The starting design is a 78-residue minibinder that lies against the target with two helices, and each mutant below changes one or more of its side chains. The target is a universal stress protein from Dokdonella, possibly one domain of it.

The target sequence: MKILLATDGSNQGLKAARFLMKNPGILGSKPDVLVLNVDLPLGRSLTTEVGVEAADRYHAESSEMAMRSTLALFKRAGVPCRAVALTGDPATIIAHVAKSKHRQMIVMGSHGHGTLGRLLLGSVTAKTMSLSEVPVLVVR

The starting design: MRALELLMELFNDFLSRFKGDIKEIAEEEEEEEDEDEEEVAEAAENLYNNFKEKVNIFLELLQYLIQHSSISSSSSSA

Co-folded model of the target and the binder:
């Protein structure tokens, strides 16, 4: 199955990856997993002040951090995947990549970083469900 | 300086999210049975390592801002 696994490096994002490893039937006989992190942009003013080179390094390091544990999990399990890091609005980019890369399903956590004591969907997850043209598997 | 204000806002937002992440993991430790203990421990270790690394990334950006300010002073003395 062609899966887009969206992660922001939070515990909830890692739980989504663990769920796929615990339920290999979802992956099917030919796993095709694209791991995606979308980093929030620094903004034009700050990018201008620190310079494009420093901003690019910031985004590269931030995305590497966000995907590190998930990629390690796939490597330990022997399940092939590809990693993509992009910068922008997370929900819009997740929905766009799922379409442009011909994903059959989006897999993501119920929320991201810092959702204190709430059992509700995070704003990125809710917006992704609204924008997506493919099934979204939300892992709690 | 507007750039410094933006960087501090970005760092404060990170700290707020990090505090929430700590609370979530602490709550899971209290709720988890022993068989899931390894997963919670891994999550806590990852959170700590990510915190340290993110702080370093912010310090690097701060250094770029400070360096650009002091370059003007150096040019004046030449």

How does it sit? On helix 1, Leu6 and Leu7 cover the target's Leu46, Asp21 hydrogen-bonds to His113 and the backbone of Gly114, and Glu28 pairs with Lys15. On helix 2, Glu39 and Glu42 form salt bridges with Lys22, Arg18 and Arg76, while Ile57, Leu61, Tyr64 and Leu65 cover a patch that includes Tyr58, Val50 and Ala54.

Structures and outcomes alike are computed at the predicted interface, not measured. Whether any of these designs really binds is unknown. Each mutant is compared with the parent sequence, the best design so far.

## G20E + N46I + K54Y + L65I

What if Gly20 on helix 1 becomes glutamate while helix 2 takes N46I, K54Y and L65I? The mutant scores level with the starting design, which remains the parent sequence. Ile46 loses the asparagine's hydrogen bond to the target's Ser69, and Tyr54 keeps Lys54's bond to Tyr58 but not the one to Ser62. Tyr54 also stacks up against Tyr58, and that aromatic contact may offset the lost polar ones.

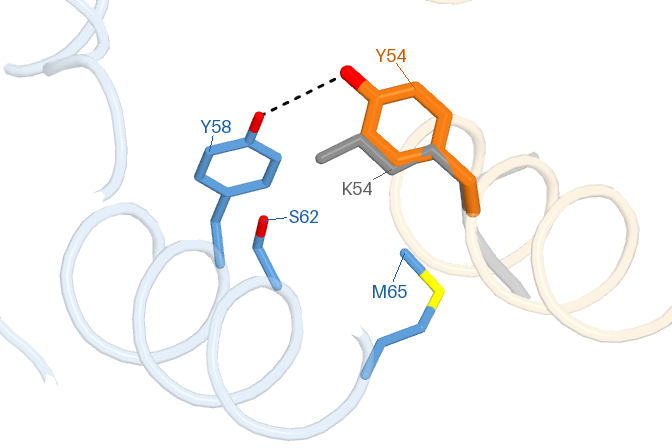
K54Y in close-up, with the old side chain gray, the new one orange, and the target's Tyr58, Ser62 and Met65 blue. Here and below, any dashes link polar atoms that lie close in one sampled model; the description keeps to bonds found in a majority of the models.

## L6E + E53Q

What do L6E on helix 1 and E53Q on helix 2 do together? The pair is predicted to bind more tightly and becomes the parent sequence. Leu6 only covered Leu46, whereas Glu6 hydrogen-bonds to the backbone of Ser45 and Leu46. Gln53 trades a salt bridge with Arg68 for a hydrogen bond and no longer sets a negative charge near Glu64. Both changes plausibly help, but the two are not separated.

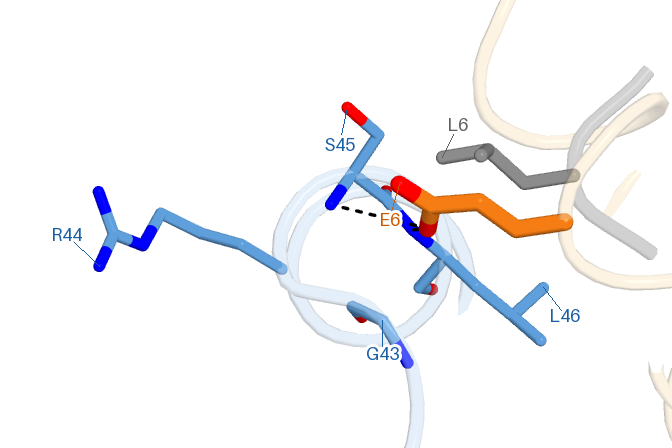
L6E in close-up, with the target's Gly43, Arg44, Ser45 and Leu46.

## I57L

Does it matter whether residue 57, on helix 2, is isoleucine or leucine? I57L alone is computed to be favorable and is carried forward. Leu57 touches the same target residues as before, Tyr58 and Glu61. Nearby, Lys54 now also meets Tyr58 and Leu65 meets Leu46, while binder residues Glu60 and Tyr64 lose their bonds to the target's Arg57. Since the two side chains are equally greasy, the gain is probably one of shape.

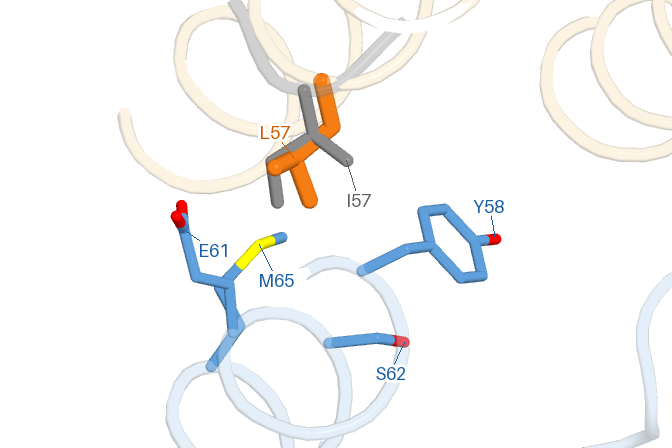
I57L in close-up, with the target's Tyr58, Glu61, Ser62 and Met65.

## D21L + E27Y + E39K + L65F

Can helix 1 take D21L and E27Y while helix 2 takes E39K and L65F? This mutant scores far below the parent sequence, which stays. The model no longer places it on the target with any certainty, so there are no new contacts to read. In the parent, Asp21 bonds to His113 and Gly114, and Glu39 pairs with Lys22. Putting Lys39 beside Arg18 and Lys22 would bring like charges together, a likely part of the trouble, though no single mutation can be blamed.

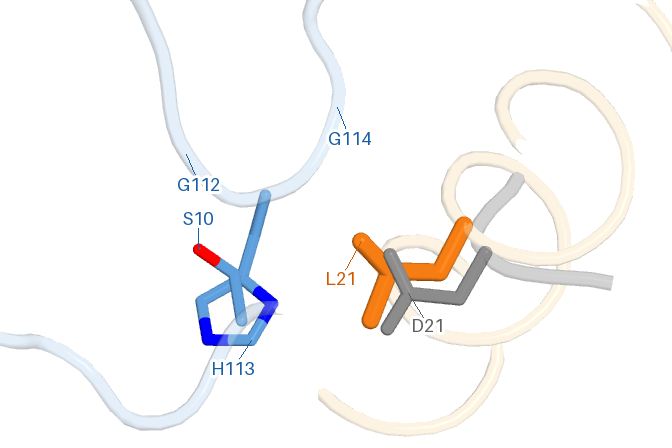
D21L in close-up, with the target's Ser10, Gly112, His113 and Gly114.

## H68Y

What does a tyrosine bring at position 68, near the end of helix 2? H68Y scores about the same as the parent sequence, which is kept. His68 only brushes the target's Glu49, while Tyr68 rests firmly against it. The larger ring covers more surface, but contact with this one residue seems to add little.

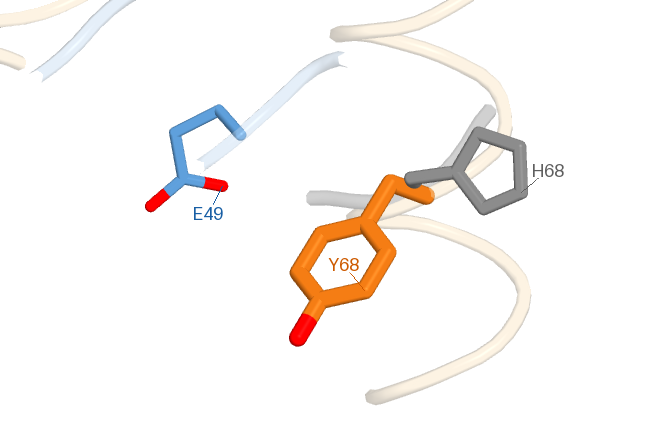
H68Y in close-up, with the target's Glu49.

## G20D + E24S + L65V + H68Y

What if H68Y returns with L65V on helix 2, and G20D and E24S on helix 1? Together they are predicted to bind more tightly, and the mutant becomes the parent sequence. Ser24 swaps Glu24's bonds to Gln12 and His111 for one to Asn11. Asp20 finds no lasting partner, and the smaller Val65 touches its neighbors more lightly. Elsewhere, Asp21 gains a bond to the backbone of Asn11 and Glu28 a salt bridge with Arg18. That added charge pairing may contribute, but which mutation matters is unresolved; H68Y alone made no difference.

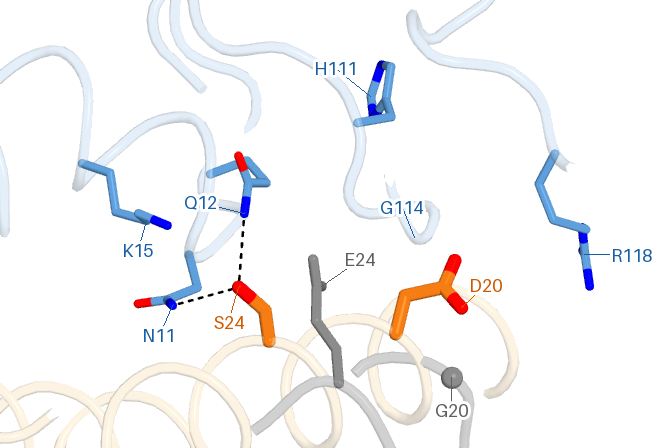
E24S and G20D in close-up, with the target's Asn11, Gln12, Lys15, His111, Gly114 and Arg118.

## S69E

Does a negative charge at position 69, at the end of helix 2, do harm? S69E comes out even with the parent sequence, which is retained. Ser69 grazes the target's Glu49; Glu69 lies against it despite the matching charge. The longer side chain's extra contact may balance the repulsion.

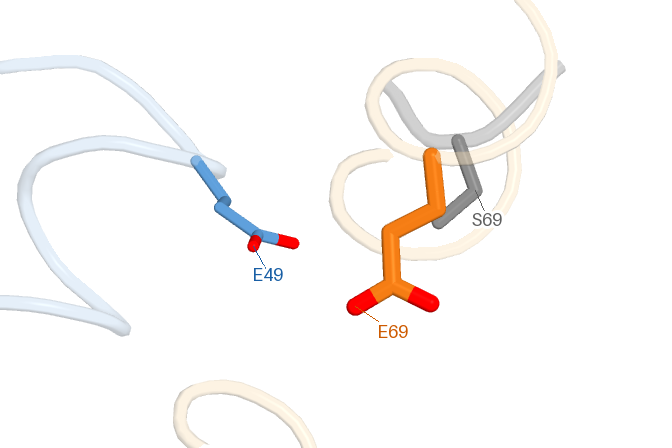
S69E in close-up, with the target's Glu49.

## E39D + V65E

How does helix 2 cope with E39D and V65E? The mutant scores far below the parent sequence, which stays. Asp39 keeps every contact Glu39 had with Arg18 and Lys22. Val65 lightly touched Leu46, Glu49 and Val50, and Glu65 now puts its charge near Glu49. A charge in this partly greasy spot is the likelier culprit, but the two mutations were not tried apart, and the contacts alone hardly explain so large a drop.

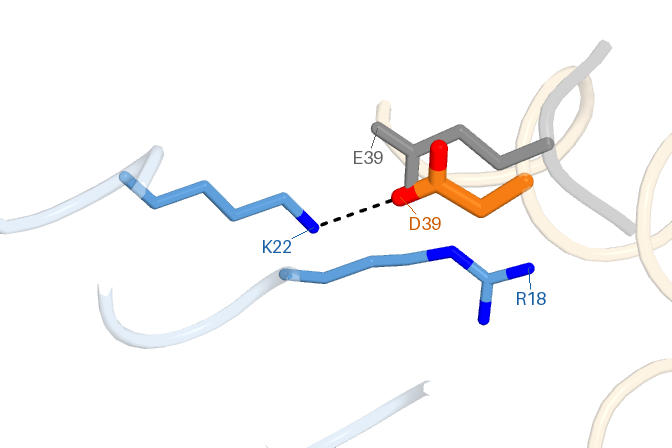
E39D in close-up, with the target's Arg18 and Lys22.

## K54H

Is the lysine at position 54, in the middle of helix 2, needed? K54H scores on a par with the parent sequence, which remains in place. Lys54 hydrogen-bonds to Tyr58 and Ser62; His54 loses both bonds and keeps only its contact with Met65. The lysine's polar contacts therefore seem to contribute little to the prediction.

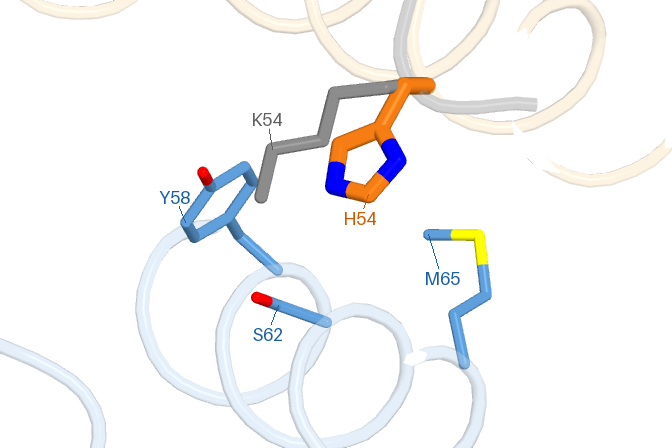
K54H in close-up, with the target's Tyr58, Ser62 and Met65.

## V40I

What does one extra carbon do at position 40 of helix 2? V40I leaves the score essentially unchanged, and the parent sequence stands. Neither side chain has a lasting contact with the target. Asp36 gains a salt bridge with Lys22, without visible benefit. A residue facing away from the target would be expected to matter little here.

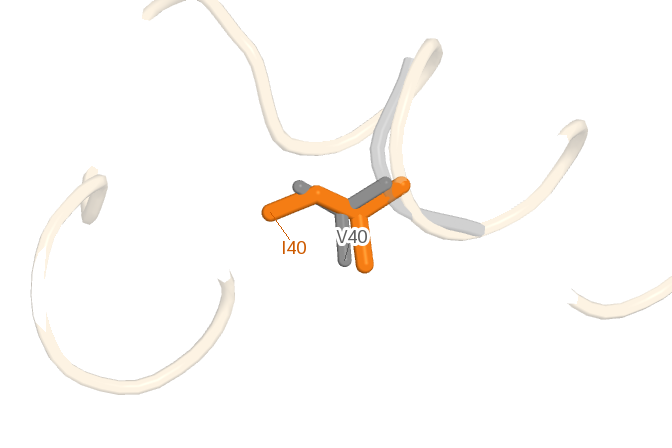
V40I in close-up, with no target residue near enough to be drawn.

## E6A + S24E + K54R + L61V

Can helix 1 accept E6A and S24E while helix 2 accepts K54R and L61V? The mutant scores far below the parent sequence, which is kept. Its position on the target can't be predicted with confidence, so only the old contacts can be discussed. Glu6 bonds to the backbone of Ser45 and Leu46, which alanine's side chain cannot do, and Leu61 covers Val50 and Tyr58, where valine is smaller. Losing Glu6 is a plausible cause, not an isolated one.

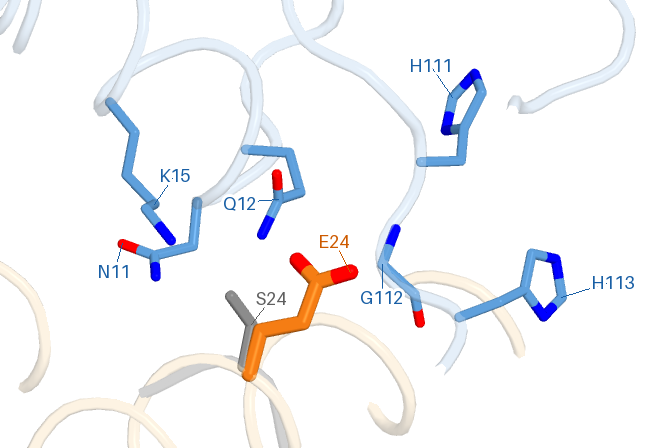
S24E in close-up, laid onto the earlier design's pose, with the target's Asn11, Gln12, Lys15, His111, Gly112 and His113.

## E35D + L57I + Y64L + S69E

What happens when helix 2 alone takes E35D, L57I, Y64L and S69E? The mutant is neither better nor worse than the parent sequence, which stays. Asp35 loses Glu35's salt bridge with Lys22, perhaps because it is shorter. Ile57 keeps its contacts with Tyr58 and Glu61. Leu64 still covers Val50 but gives up Ala54 and a hydrogen bond to the target's Arg57, and Glu69 again lies against Glu49.

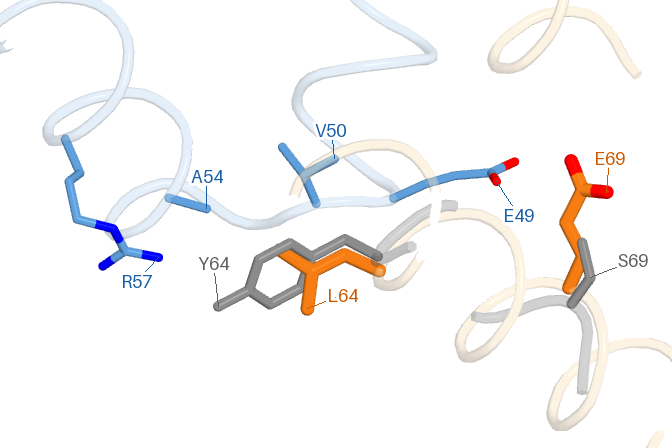
Y64L and S69E in close-up, with the target's Glu49, Val50, Ala54 and Arg57.

## N46S + Y64L

Do smaller side chains at positions 46 and 64 of helix 2 change anything? N46S + Y64L scores much like the parent sequence, which is retained. Ser46 keeps the hydrogen bond to the target's Ser69. Leu64 again holds Val50 while losing Ala54 and Arg57, which suggests that a greasy side chain is enough there.

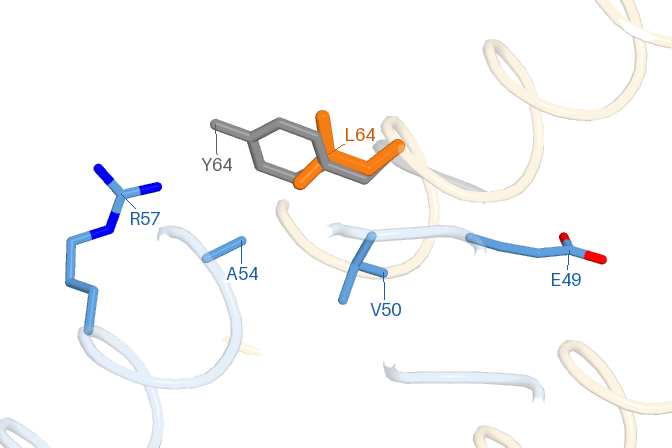
Y64L in close-up, with the target's Glu49, Val50, Ala54 and Arg57.

## E28D + K54H + F58L + S69E

What if E28D on helix 1 joins K54H, F58L and S69E on helix 2? The combination scores above the parent sequence and replaces it. Asp28 keeps the bond to Asn11 and pairs with Lys15 instead of Arg18. His54 now holds its bond to Tyr58, and Leu58 settles against that same tyrosine, which Phe58 merely grazed. Leucine's compact, greasy side chain may suit the spot better. K54H and S69E each made no difference alone, so the gain may lie with E28D, F58L or the combination.

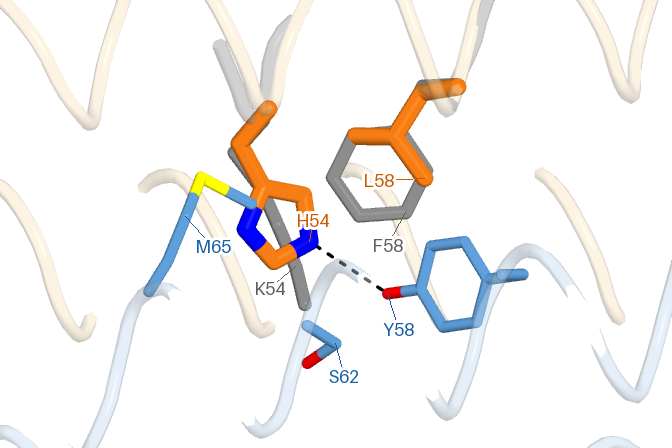
K54H and F58L in close-up, with the target's Tyr58, Ser62 and Met65.

## S24K + E39D + E42D + Y64G

How do S24K on helix 1 and E39D, E42D and Y64G on helix 2 fare together? They are computed to be unfavorable, and the parent sequence stays. Lys24 loses Ser24's hydrogen bonds to Asn11 and Gln12. Asp39 only grazes Arg18, Asp42 drops the salt bridge with Arg76, and Gly64 no longer covers Val50 and Ala54. The shorter acids may not reach their partners, but the blame can't be divided.

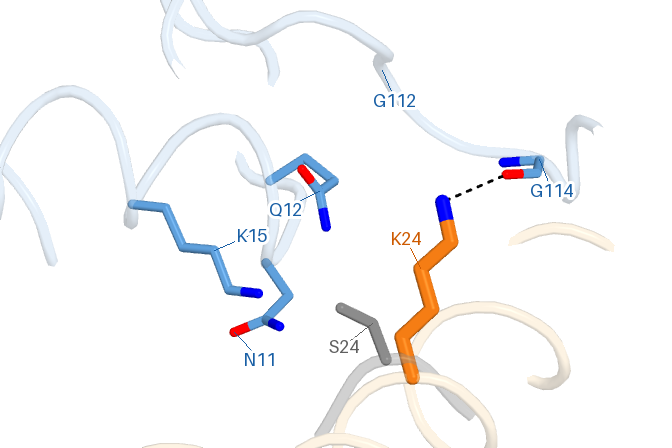
S24K in close-up, with the target's Asn11, Gln12, Lys15, Gly112 and Gly114.

## N46S

Is serine as good as asparagine at position 46 when nothing else changes? N46S matches the parent sequence, which is kept. Both side chains hydrogen-bond to the target's Ser69. Either small polar group apparently does the job.

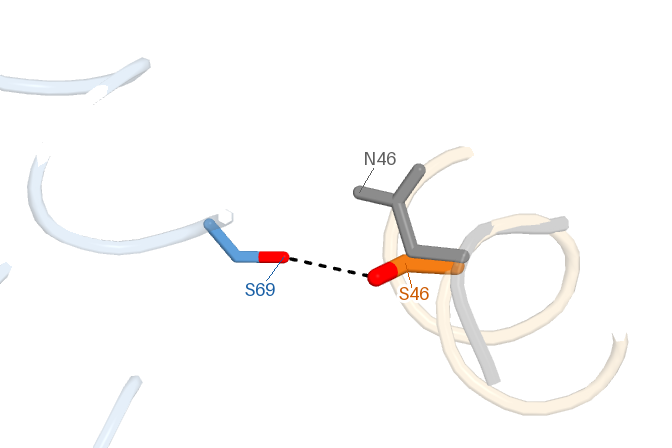
N46S in close-up, with the target's Ser69.

## A43I

Can a bigger greasy side chain at position 43 of helix 2 gain ground? A43I scores about level with the parent sequence, which remains. Ala43 skims Asn11 and Arg18; Ile43 presses against Arg18. Glu32 gains a salt bridge with Arg18, but Glu39 loses its salt bridge with Lys22 and its backbone bond to Arg18. The gains and losses probably cancel.

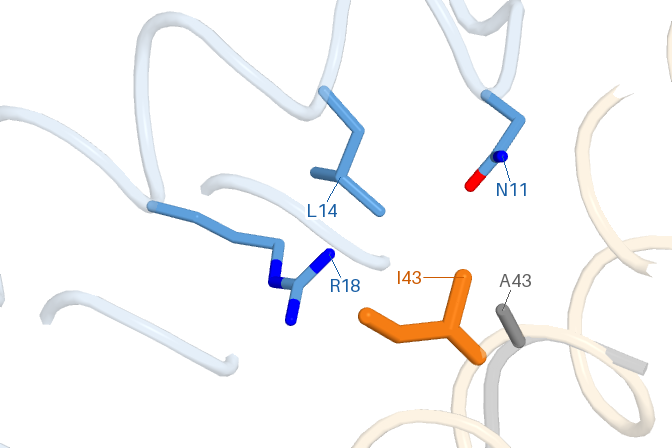
A43I in close-up, with the target's Asn11, Leu14 and Arg18.

## M1S

Does the first residue, in the loop before helix 1, matter? M1S makes no real difference, and the parent sequence is unchanged. Neither side chain has a lasting contact with the target. Ser24 loses its bond to Gln12 and Asp28 gains contact with Lys15, shifts too small to register.

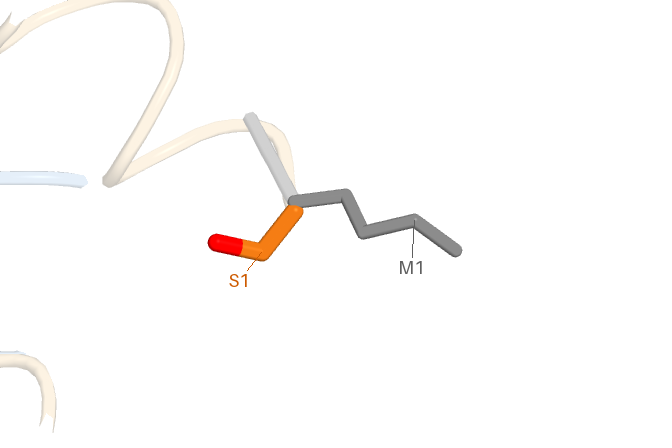
M1S in close-up, with no target residue near enough to be drawn.

## What this target wants from a binder

Which design is best overall? It is the mutant that brought in E28D + K54H + F58L + S69E, and it scores far above the starting design.

The final sequence: MRALEELMELFNDFLSRFKDDIKSIAEDEEEEEDEDEEEVAEAAENLYNNFKQHVNLLLELLQYVIQYESISSSSSSA

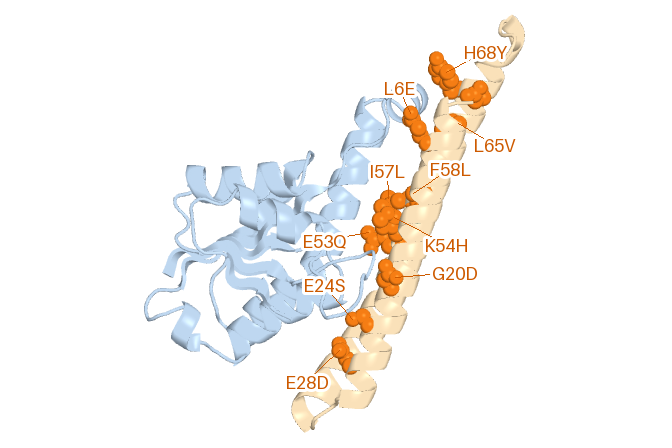
The whole final complex, with the target pale blue, the binder pale orange, and the side chains that differ from the start as orange spheres.

What do the predictions favor? On helix 1, they favor a glutamate at position 6 that bonds to the backbone of Ser45 and Leu46, an aspartate at 21 near His113, a small polar residue at 24 beside Asn11, and an acid at 28 facing Lys15 and Arg18. All four rest on combined mutations.

On helix 2, acids at 39 and 42 suit the basic cluster of Arg18, Lys22 and Arg76. Glutamate looks safer than aspartate at 39, though E39D was only tried in company. Greasy side chains suit 57, 58, 61 and 64, around Tyr58 and Val50. Leucine beat isoleucine at 57 when tested alone, yet L57I within a group cost nothing.

Where is there freedom? Position 46 takes asparagine or serine, 54 takes lysine or histidine, and 1, 40, 43, 68 and 69 made little difference when changed alone.

What is best avoided? The groups that failed suggest caution with a positive charge at 39, a negative one at 65 near Glu49, the loss of Glu6, and glycine at 64. None of these was tested alone, so each remains a suspicion.